Mutational analysis of a nanobody against a Pseudovibrio phage tail assembly protein

The target is a phage tail assembly protein from Pseudovibrio, or possibly one domain of it: MNQITVKLQVPVEHDGRTYNELVFREPTVADMITAEKFEKETLESNAVLLAAMADVSLPVIKRLKVYDYNACDTLTVPLFLPPDKRPGEGEDPNVEAVTEKP

The starting nanobody, numbered sequentially along the chain, is: EVQLVESGGGLVQPGGSLTLSCAASGFTSIPDLTAWYRQAPGKKRELVAGITKADYTGYMDSVKGRFTISRDNAKNSVYLQMNSLRAEDTAVYYCAAIVRLGPRPGDVEDYWGQGTLVTVSS

Computed backbone of the complex, before any changes:
């Protein structure tokens, strides 16, 4: 299972613990559903998603300095991408995902 | 045309060191994230390390403390310094550049190099 560790420039203290780094796992649909219970496409909903991926409480993410938050947000992007094709399997046949909104 | 070219792979003894290079061309600006991945025979490709355009870095647990990712903007290149190499580090290493197309994490365009083989012989 892919994980990435992000070392924080400024450690976060919460509930008697000090966080010097955060370890993010691949998100699940459950994590995204949890985040979407908040207003969509807001800073808070994205912070909820990151907290779920790091298995920490939301205040830990909310107490990050902005530059540490941005680092976490960017460095975790690869965890949202589908598993890649093996090298040498480059051009698959036309496989199109058709998505329509109601 | 955007291109990423890896170099620096080779045969090395256990405990040895190698530096991988990823030279980028054709980008209009520094990518949001440049990352190294590796794929060992019969295994899925895995994220190894990443560096943001603001020079923040992240590492997979098994390489933390042994590998260092860095960037030289003057040369449009990203490096992976690999120390204390082990047989399990044997893989084809790929450089990837990720450009965000919007605020959503999956809304990206990604670019890949051809890979460079690292063999740690025992």
């Amino acid at each position: 299972m892919n994980q990435i560790t992000v070392k924080l420039q400024v450690p976060v203290e919460h509930d008697g613990r000090t966080y010097n780094e955060l370890v993010f796992r691949e998100p699940t649909v459950a994590d995204m559903i949890t985040a979407e219970k908040f207003e969509k496409e807001t800073l808070e909903s994205n912070a909820v998603l990151l907290a779920a991926m790091a298995d920490v409480s939301l205040p830990v993410i909310k107490r990050l300095k902005v530059y540490d938050y941005n680092a976490c947000d960017t460095l975790t992007v690869p965890l949202f991408l589908p598993p890649d094709k093996r090298p040498g399997e480059g051009e698959d046949p036309n496989v199109e995902a058709v998505t329509e909104k109601p | 045309e955007v291109q990423l070219v890896e170099s620096g792979g080779g045969l090395v003894q256990p405990g040895g060191s190698l530096t991988l290079s990823c030279a980028a061309s054709g980008f209009t600006s520094i990518p949001d994230l440049t990352a190294w991945y590796r794929q060992a025979p019969g295994k899925k490709r895995e994220l190894v390390a990443g560096i943001t355009k603001a020079d923040y870095t992240g590492y997979m647990d098994s390489v933390k403390g042994r590998f260092t990712i860095s960037r030289d903007n003057a040369k449009n290149s990203v490096y992976l310094q690999m120390n204390s190499l082990r047989a399990e580090d044997t893989a084809v290493y790929y450089c990837a550049a990720i450009v965000r197309l919007g605020p959503r994490p999956g809304d990206v365009e990604d670019y890949w190099g051809q890979g460079t083989l690292v063999t740690v012989s025992s």

All structures and effects described here are computational predictions, and none has been confirmed by experiment.

Round 1 takes the starting nanobody as the template and introduces G58K in CDR2 and V108I in CDR3, a pair predicted to be highly damaging. In the template, G58 lies at the edge of contact with target I4, T5 and L75, while V108 grazes target V77 and L81. The variant cannot be placed reliably on the target. Lysine may not fit where glycine sits, although its effect cannot be separated from that of V108I.

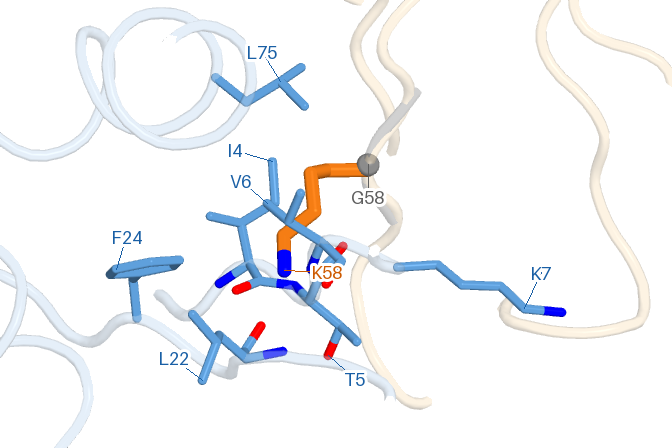
G58K is overlaid on the template's pose near target I4, T5 and L75, with the old residue in gray, the new side chain in orange and target residues in blue. These views use one predicted model apiece and draw its polar contacts as dashes; the discussion ignores those that don't recur across predictions.

Round 2 tests G58F alone, which is predicted to diminish binding sharply. Again no dependable binding pose emerges. Phenylalanine is chemically compatible with the hydrophobic target residues I4 and L75, so the likelier problem is its bulk, or the loss of a backbone conformation that glycine permits. Either reading would also fit G58K.

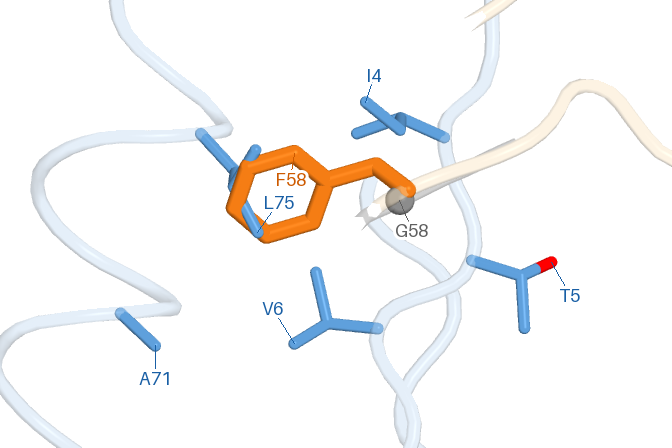
G58F is overlaid on the template's pose beside target I4, T5, V6, A71 and L75.

In round 3, Y56H and R100M together are predicted to be tolerated, with essentially no change. Histidine at binder position 56 rests against target Q9, Y67 and A71, as tyrosine does. Methionine at 100 gives up the arginine's salt bridge to target D73, but keeps the contact with V77 and adds one with T74. This packing may offset the lost charge pair. The template stays the same.

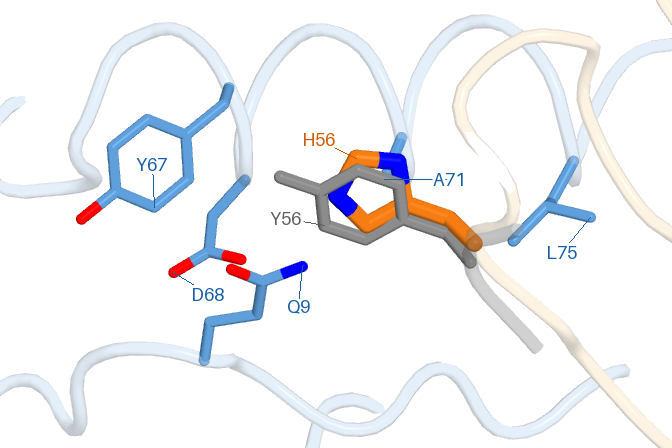
Y56H is shown with target Q9, Y67, D68, A71 and L75.

Round 4 combines T57K with R104K and is computed to be strongly unfavorable. Binder T57 only brushes target T5, V6, K7 and L75, whereas R104 forms a salt bridge with target E41 close to the like-charged K40. The variant has no trustworthy pose. A lysine at 57 could be repelled by target K7, and one at 104 may not reproduce the geometry of arginine's charged group.

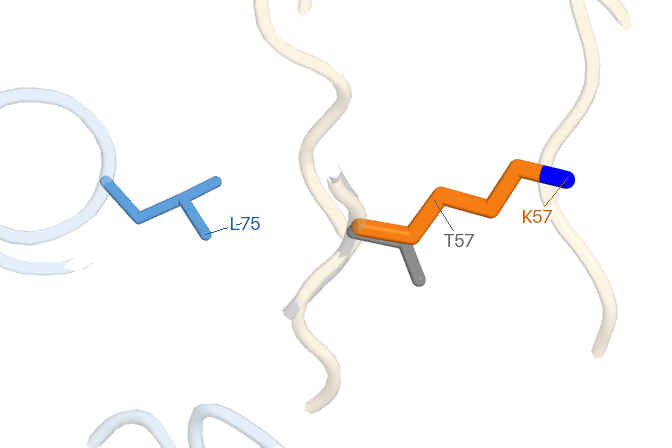
T57K is superimposed on the template's pose next to target L75.

The mutations of round 5, Y59K and R100Y, are predicted to diminish binding greatly. In the template, the backbone of Y59 hydrogen bonds to that of target T5, which lies in a strand, and R100 pairs with target D73. Tyrosine cannot supply that charge pair, and lysine might unsettle the backbone at 59. With no reliable pose for the variant, both explanations remain conjecture.

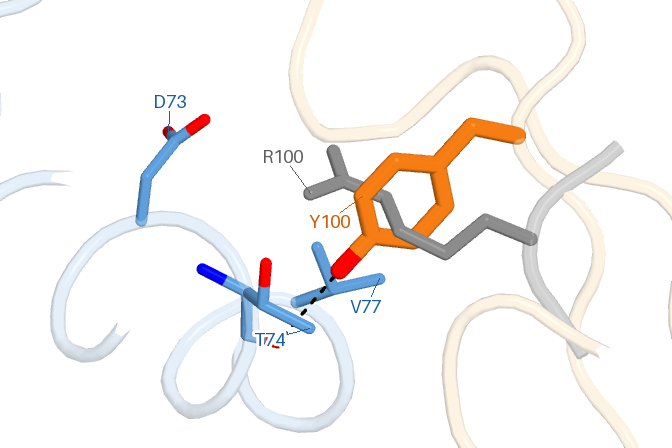
R100Y is shown with target D73, T74 and V77.

Round 6 makes two CDR2 mutations, G50Y and Y59F, and is predicted to be severely damaging. Binder G50 just reaches target L75 in the template, and the variant cannot be positioned with any certainty. Y59F removes only a hydroxyl that the backbone bond to target T5 does not use. Crowding by the new ring at 50 is therefore the more plausible cause, though neither mutation is tested alone.

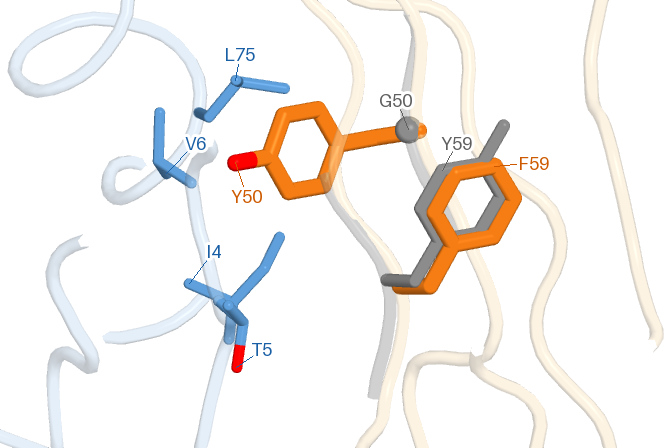
G50Y and Y59F are laid onto the template's pose with target I4, T5, V6 and L75.

Round 7 pairs Y56F with I98Y and is predicted to boost binding greatly. Phenylalanine at 56 retains the contacts with target Q9, Y67 and A71. In CDR3, where I98 only skims target V77, P78 and L81, tyrosine settles against P78 and L81. Binder L33 also gains a contact with target L75, and binder L47 a backbone hydrogen bond to target N2. Fuller coverage of the hydrophobic helical surface by Y98 is a reasonable explanation, but Y56F may contribute. This variant becomes the template.

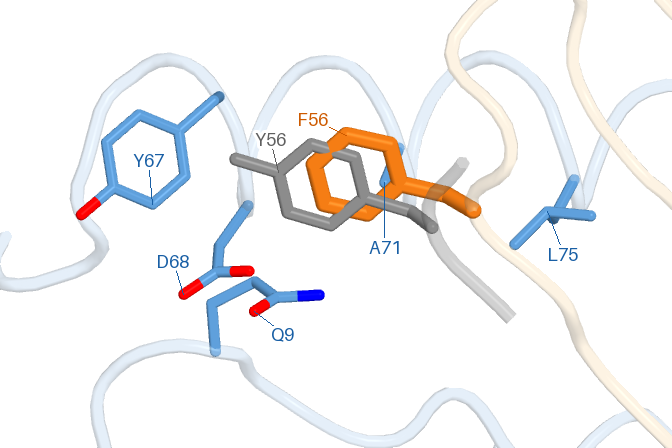
Y56F is shown among target Q9, Y67, D68, A71 and L75.

In round 8, the single mutation P105T is computed to be highly unfavorable. Binder P105 lies against target F80, and with threonine in its place no credible pose is found. Proline offers a nonpolar ring and restricts the backbone, so the mutation may cost both a well-matched contact and the shape of the CDR3 loop.

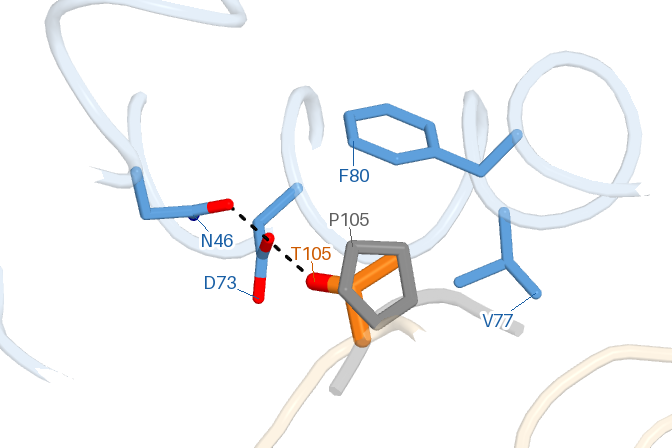
P105T is shown with target N46, D73, V77 and F80.

Round 9 introduces A54D and D110E, which together are predicted to be advantageous. Binder position 54 makes no lasting contact with the target before or after. D110 makes none either, but E110 packs against target L81 and forms a salt bridge with K85 as the pose shifts. Glutamate's extra methylene may provide the necessary reach, although a role for A54D is not excluded. Both mutations enter the template.

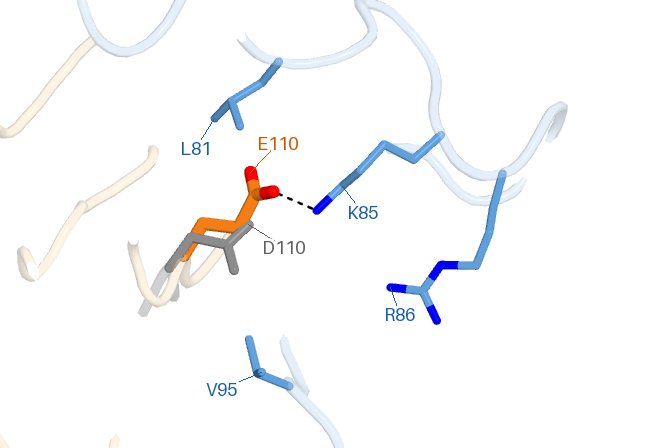
D110E is shown with target L81, K85, R86 and V95.

For round 10, F56L and T57L are predicted to diminish binding substantially. Leucine at binder position 56 keeps the contact with target A71 but loses Q9 and Y67, while leucine at 57 stays as loosely engaged as threonine. Tyrosine, histidine and phenylalanine at 56 all span this patch, suggesting that it suits a flat aromatic ring. T57L may share responsibility, and neither mutation is kept.

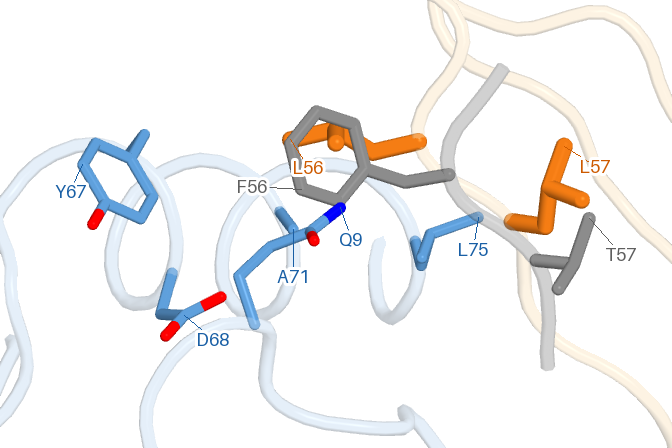
F56L and T57L appear with target Q9, Y67, D68, A71 and L75.

Round 11 changes CDR3 through Y98L and R100G, a combination computed to be very unfavorable. Leucine at 98 only grazes the target P78 and L81 surface that tyrosine covers, and glycine at 100 loses the salt bridge to target D73. The pose shifts and binder L101 meets target V77, but binder L47 loses its hydrogen bond to target N2 and binder V108 its contact with target L81. Shrinking both side chains appears to loosen the interface beyond the mutated sites.

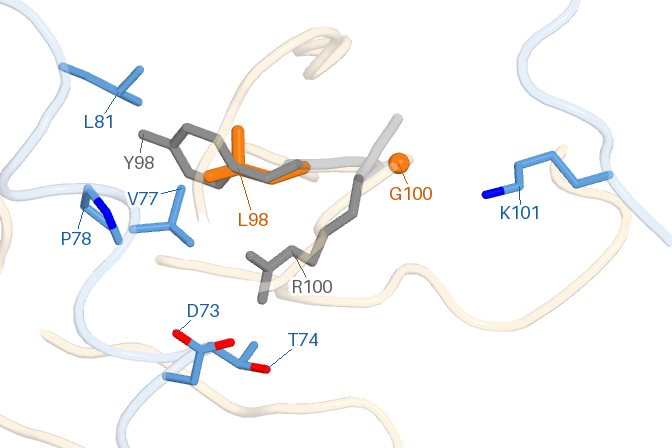
Y98L and R100G are shown with target D73, T74, V77, P78 and L81.

Round 12 tests E109I alone, and it is predicted to boost binding. Neither residue at binder position 109 touches the target consistently, so direct contacts do not explain the gain. The pose shifts, however, and binder R100 and P105 both come to rest against target V77. Removing a negative charge or adding a beta-branched side chain may help position CDR3. The template now includes E109I.

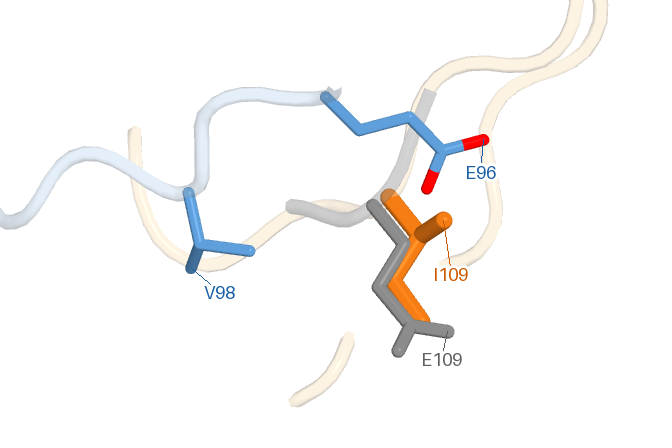
E109I is shown with target E96 and V98.

In round 13, L33M and R100H are predicted to be strongly damaging. Methionine at 33 in CDR1 preserves the leucine's contacts with target T74, L75 and P78. Histidine at 100 disengages, forfeiting the salt bridge to target D73, a hydrogen bond to T74 and the packing against V77. Binder P105 also parts from target V77. These losses point to R100H without isolating it. Since a variant with methionine there is tolerated on an earlier template, length and flexibility may matter alongside charge.

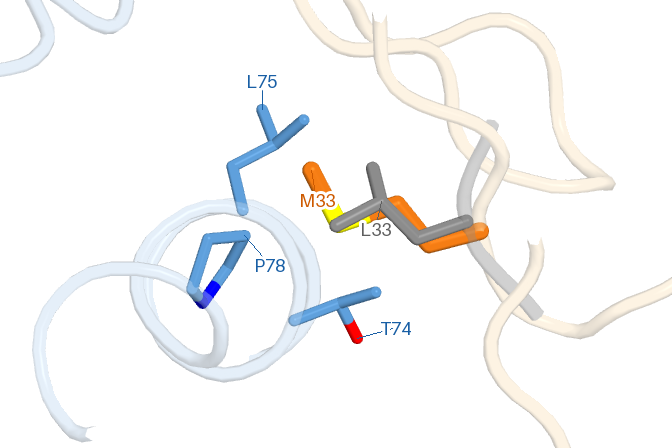
L33M is shown against target T74, L75 and P78.

Round 14 brings in Y59M and P105M and is predicted to diminish binding markedly. Methionine at binder position 59 maintains the backbone hydrogen bond with target T5. Methionine at 105 still meets target F80 but no longer V77. The outcome agrees with a loop-shaping role for proline, as inferred from P105T, although the loss of the ring at 59 could also count.

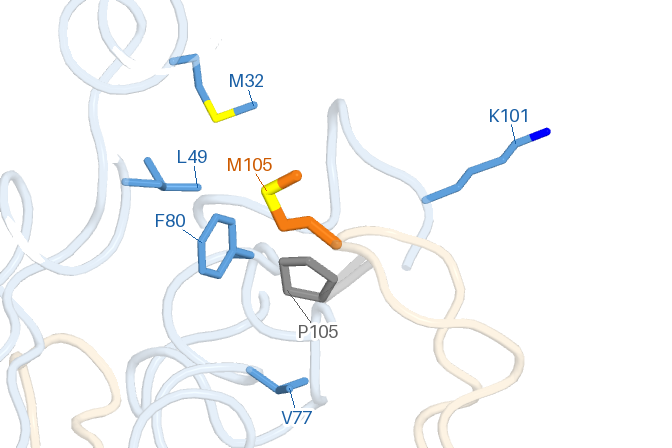
P105M is shown with target M32, L49, V77, F80 and K101.

T57W, the sole mutation of round 15, is computed to be unfavorable. Despite its size, tryptophan makes only the same glancing contacts as threonine with target T5, V6, K7 and L75, and binder K64 loses its packing against target T5. The added bulk seems to disturb the fit along the target strand while gaining nothing.

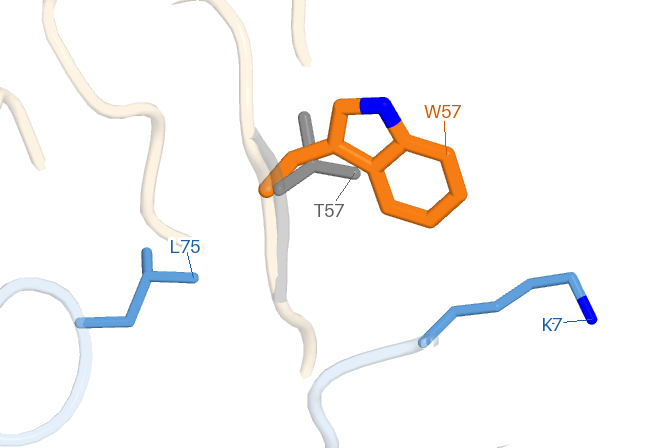
T57W is shown beside target K7 and L75.

Round 16 combines F56Y with V108Y and is predicted to be highly damaging. The restored tyrosine at 56 contacts target Q9, Y67 and A71 as before. Tyrosine at 108 trades target L81 for V77, which binder Y98 now also touches, while binder W112 gains target P87. Binder R100 and P105 both lose target V77, so the new ring may displace better-suited partners. A penalty from the hydroxyl at 56 remains possible, and the template is unchanged.

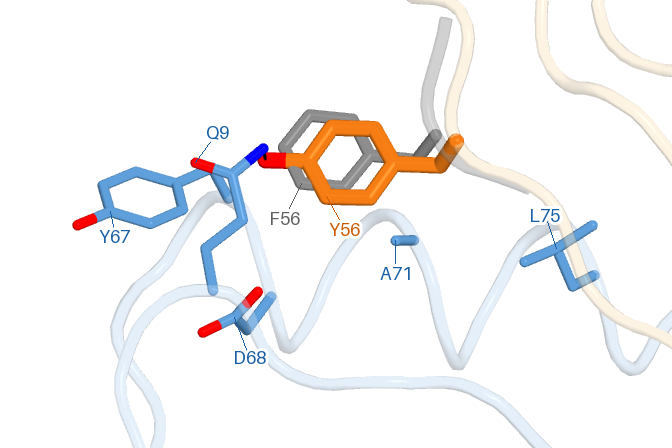
F56Y is shown with target Q9, Y67, D68, A71 and L75.

The best design is the template from round 12, which carries A54D, Y56F, I98Y, E109I and D110E. Its interface is modelled with confidence, and it is predicted to bind far better than the starting nanobody.

Its sequence is: EVQLVESGGGLVQPGGSLTLSCAASGFTSIPDLTAWYRQAPGKKRELVAGITKDDFTGYMDSVKGRFTISRDNAKNSVYLQMNSLRAEDTAVYYCAAYVRLGPRPGDVIEYWGQGTLVTVSS

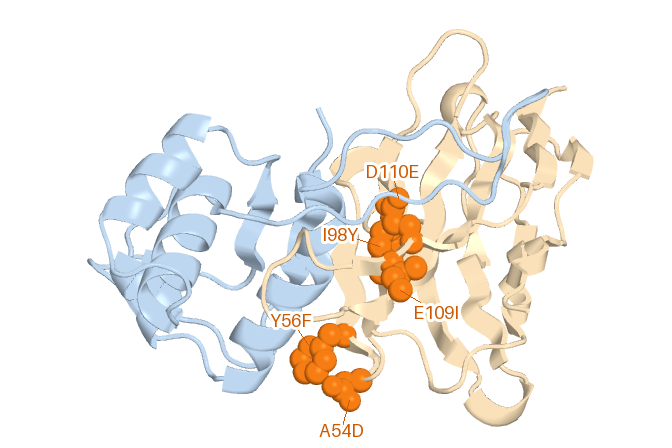
The final complex is shown with the target in pale blue, the binder in pale orange and the side chains that differ from the start as orange spheres.

Overall, the predictions favor a binder that covers the target's largely hydrophobic surface from T74 to L81. The preferred arrangement has leucine at binder position 33, tyrosine at 98, proline at 105 and a compact valine at 108, supported by T52 and L47. It also has an aromatic ring at 56 against target Q9, Y67 and A71, and a long side chain at 100, where arginine reaches target D73, T74 and V77. Isoleucine is favored over glutamate at 109, apparently indirectly. Glutamate at 110, adopted together with A54D, lies against target L81, although its salt bridge to K85 does not persist in the final model. Polar anchors join the binder's Y59 backbone to target T5, binder K64 to target E21 and binder R104 to target E41.

The predictions argue most directly against bulk at binder positions 57 and 58 and against replacing P105. On the less certain evidence of paired mutations, they also disfavor large rings at 50 and 108, leucine at 56 or 98, glycine or histidine at 100, and substitution of Y59 or R104.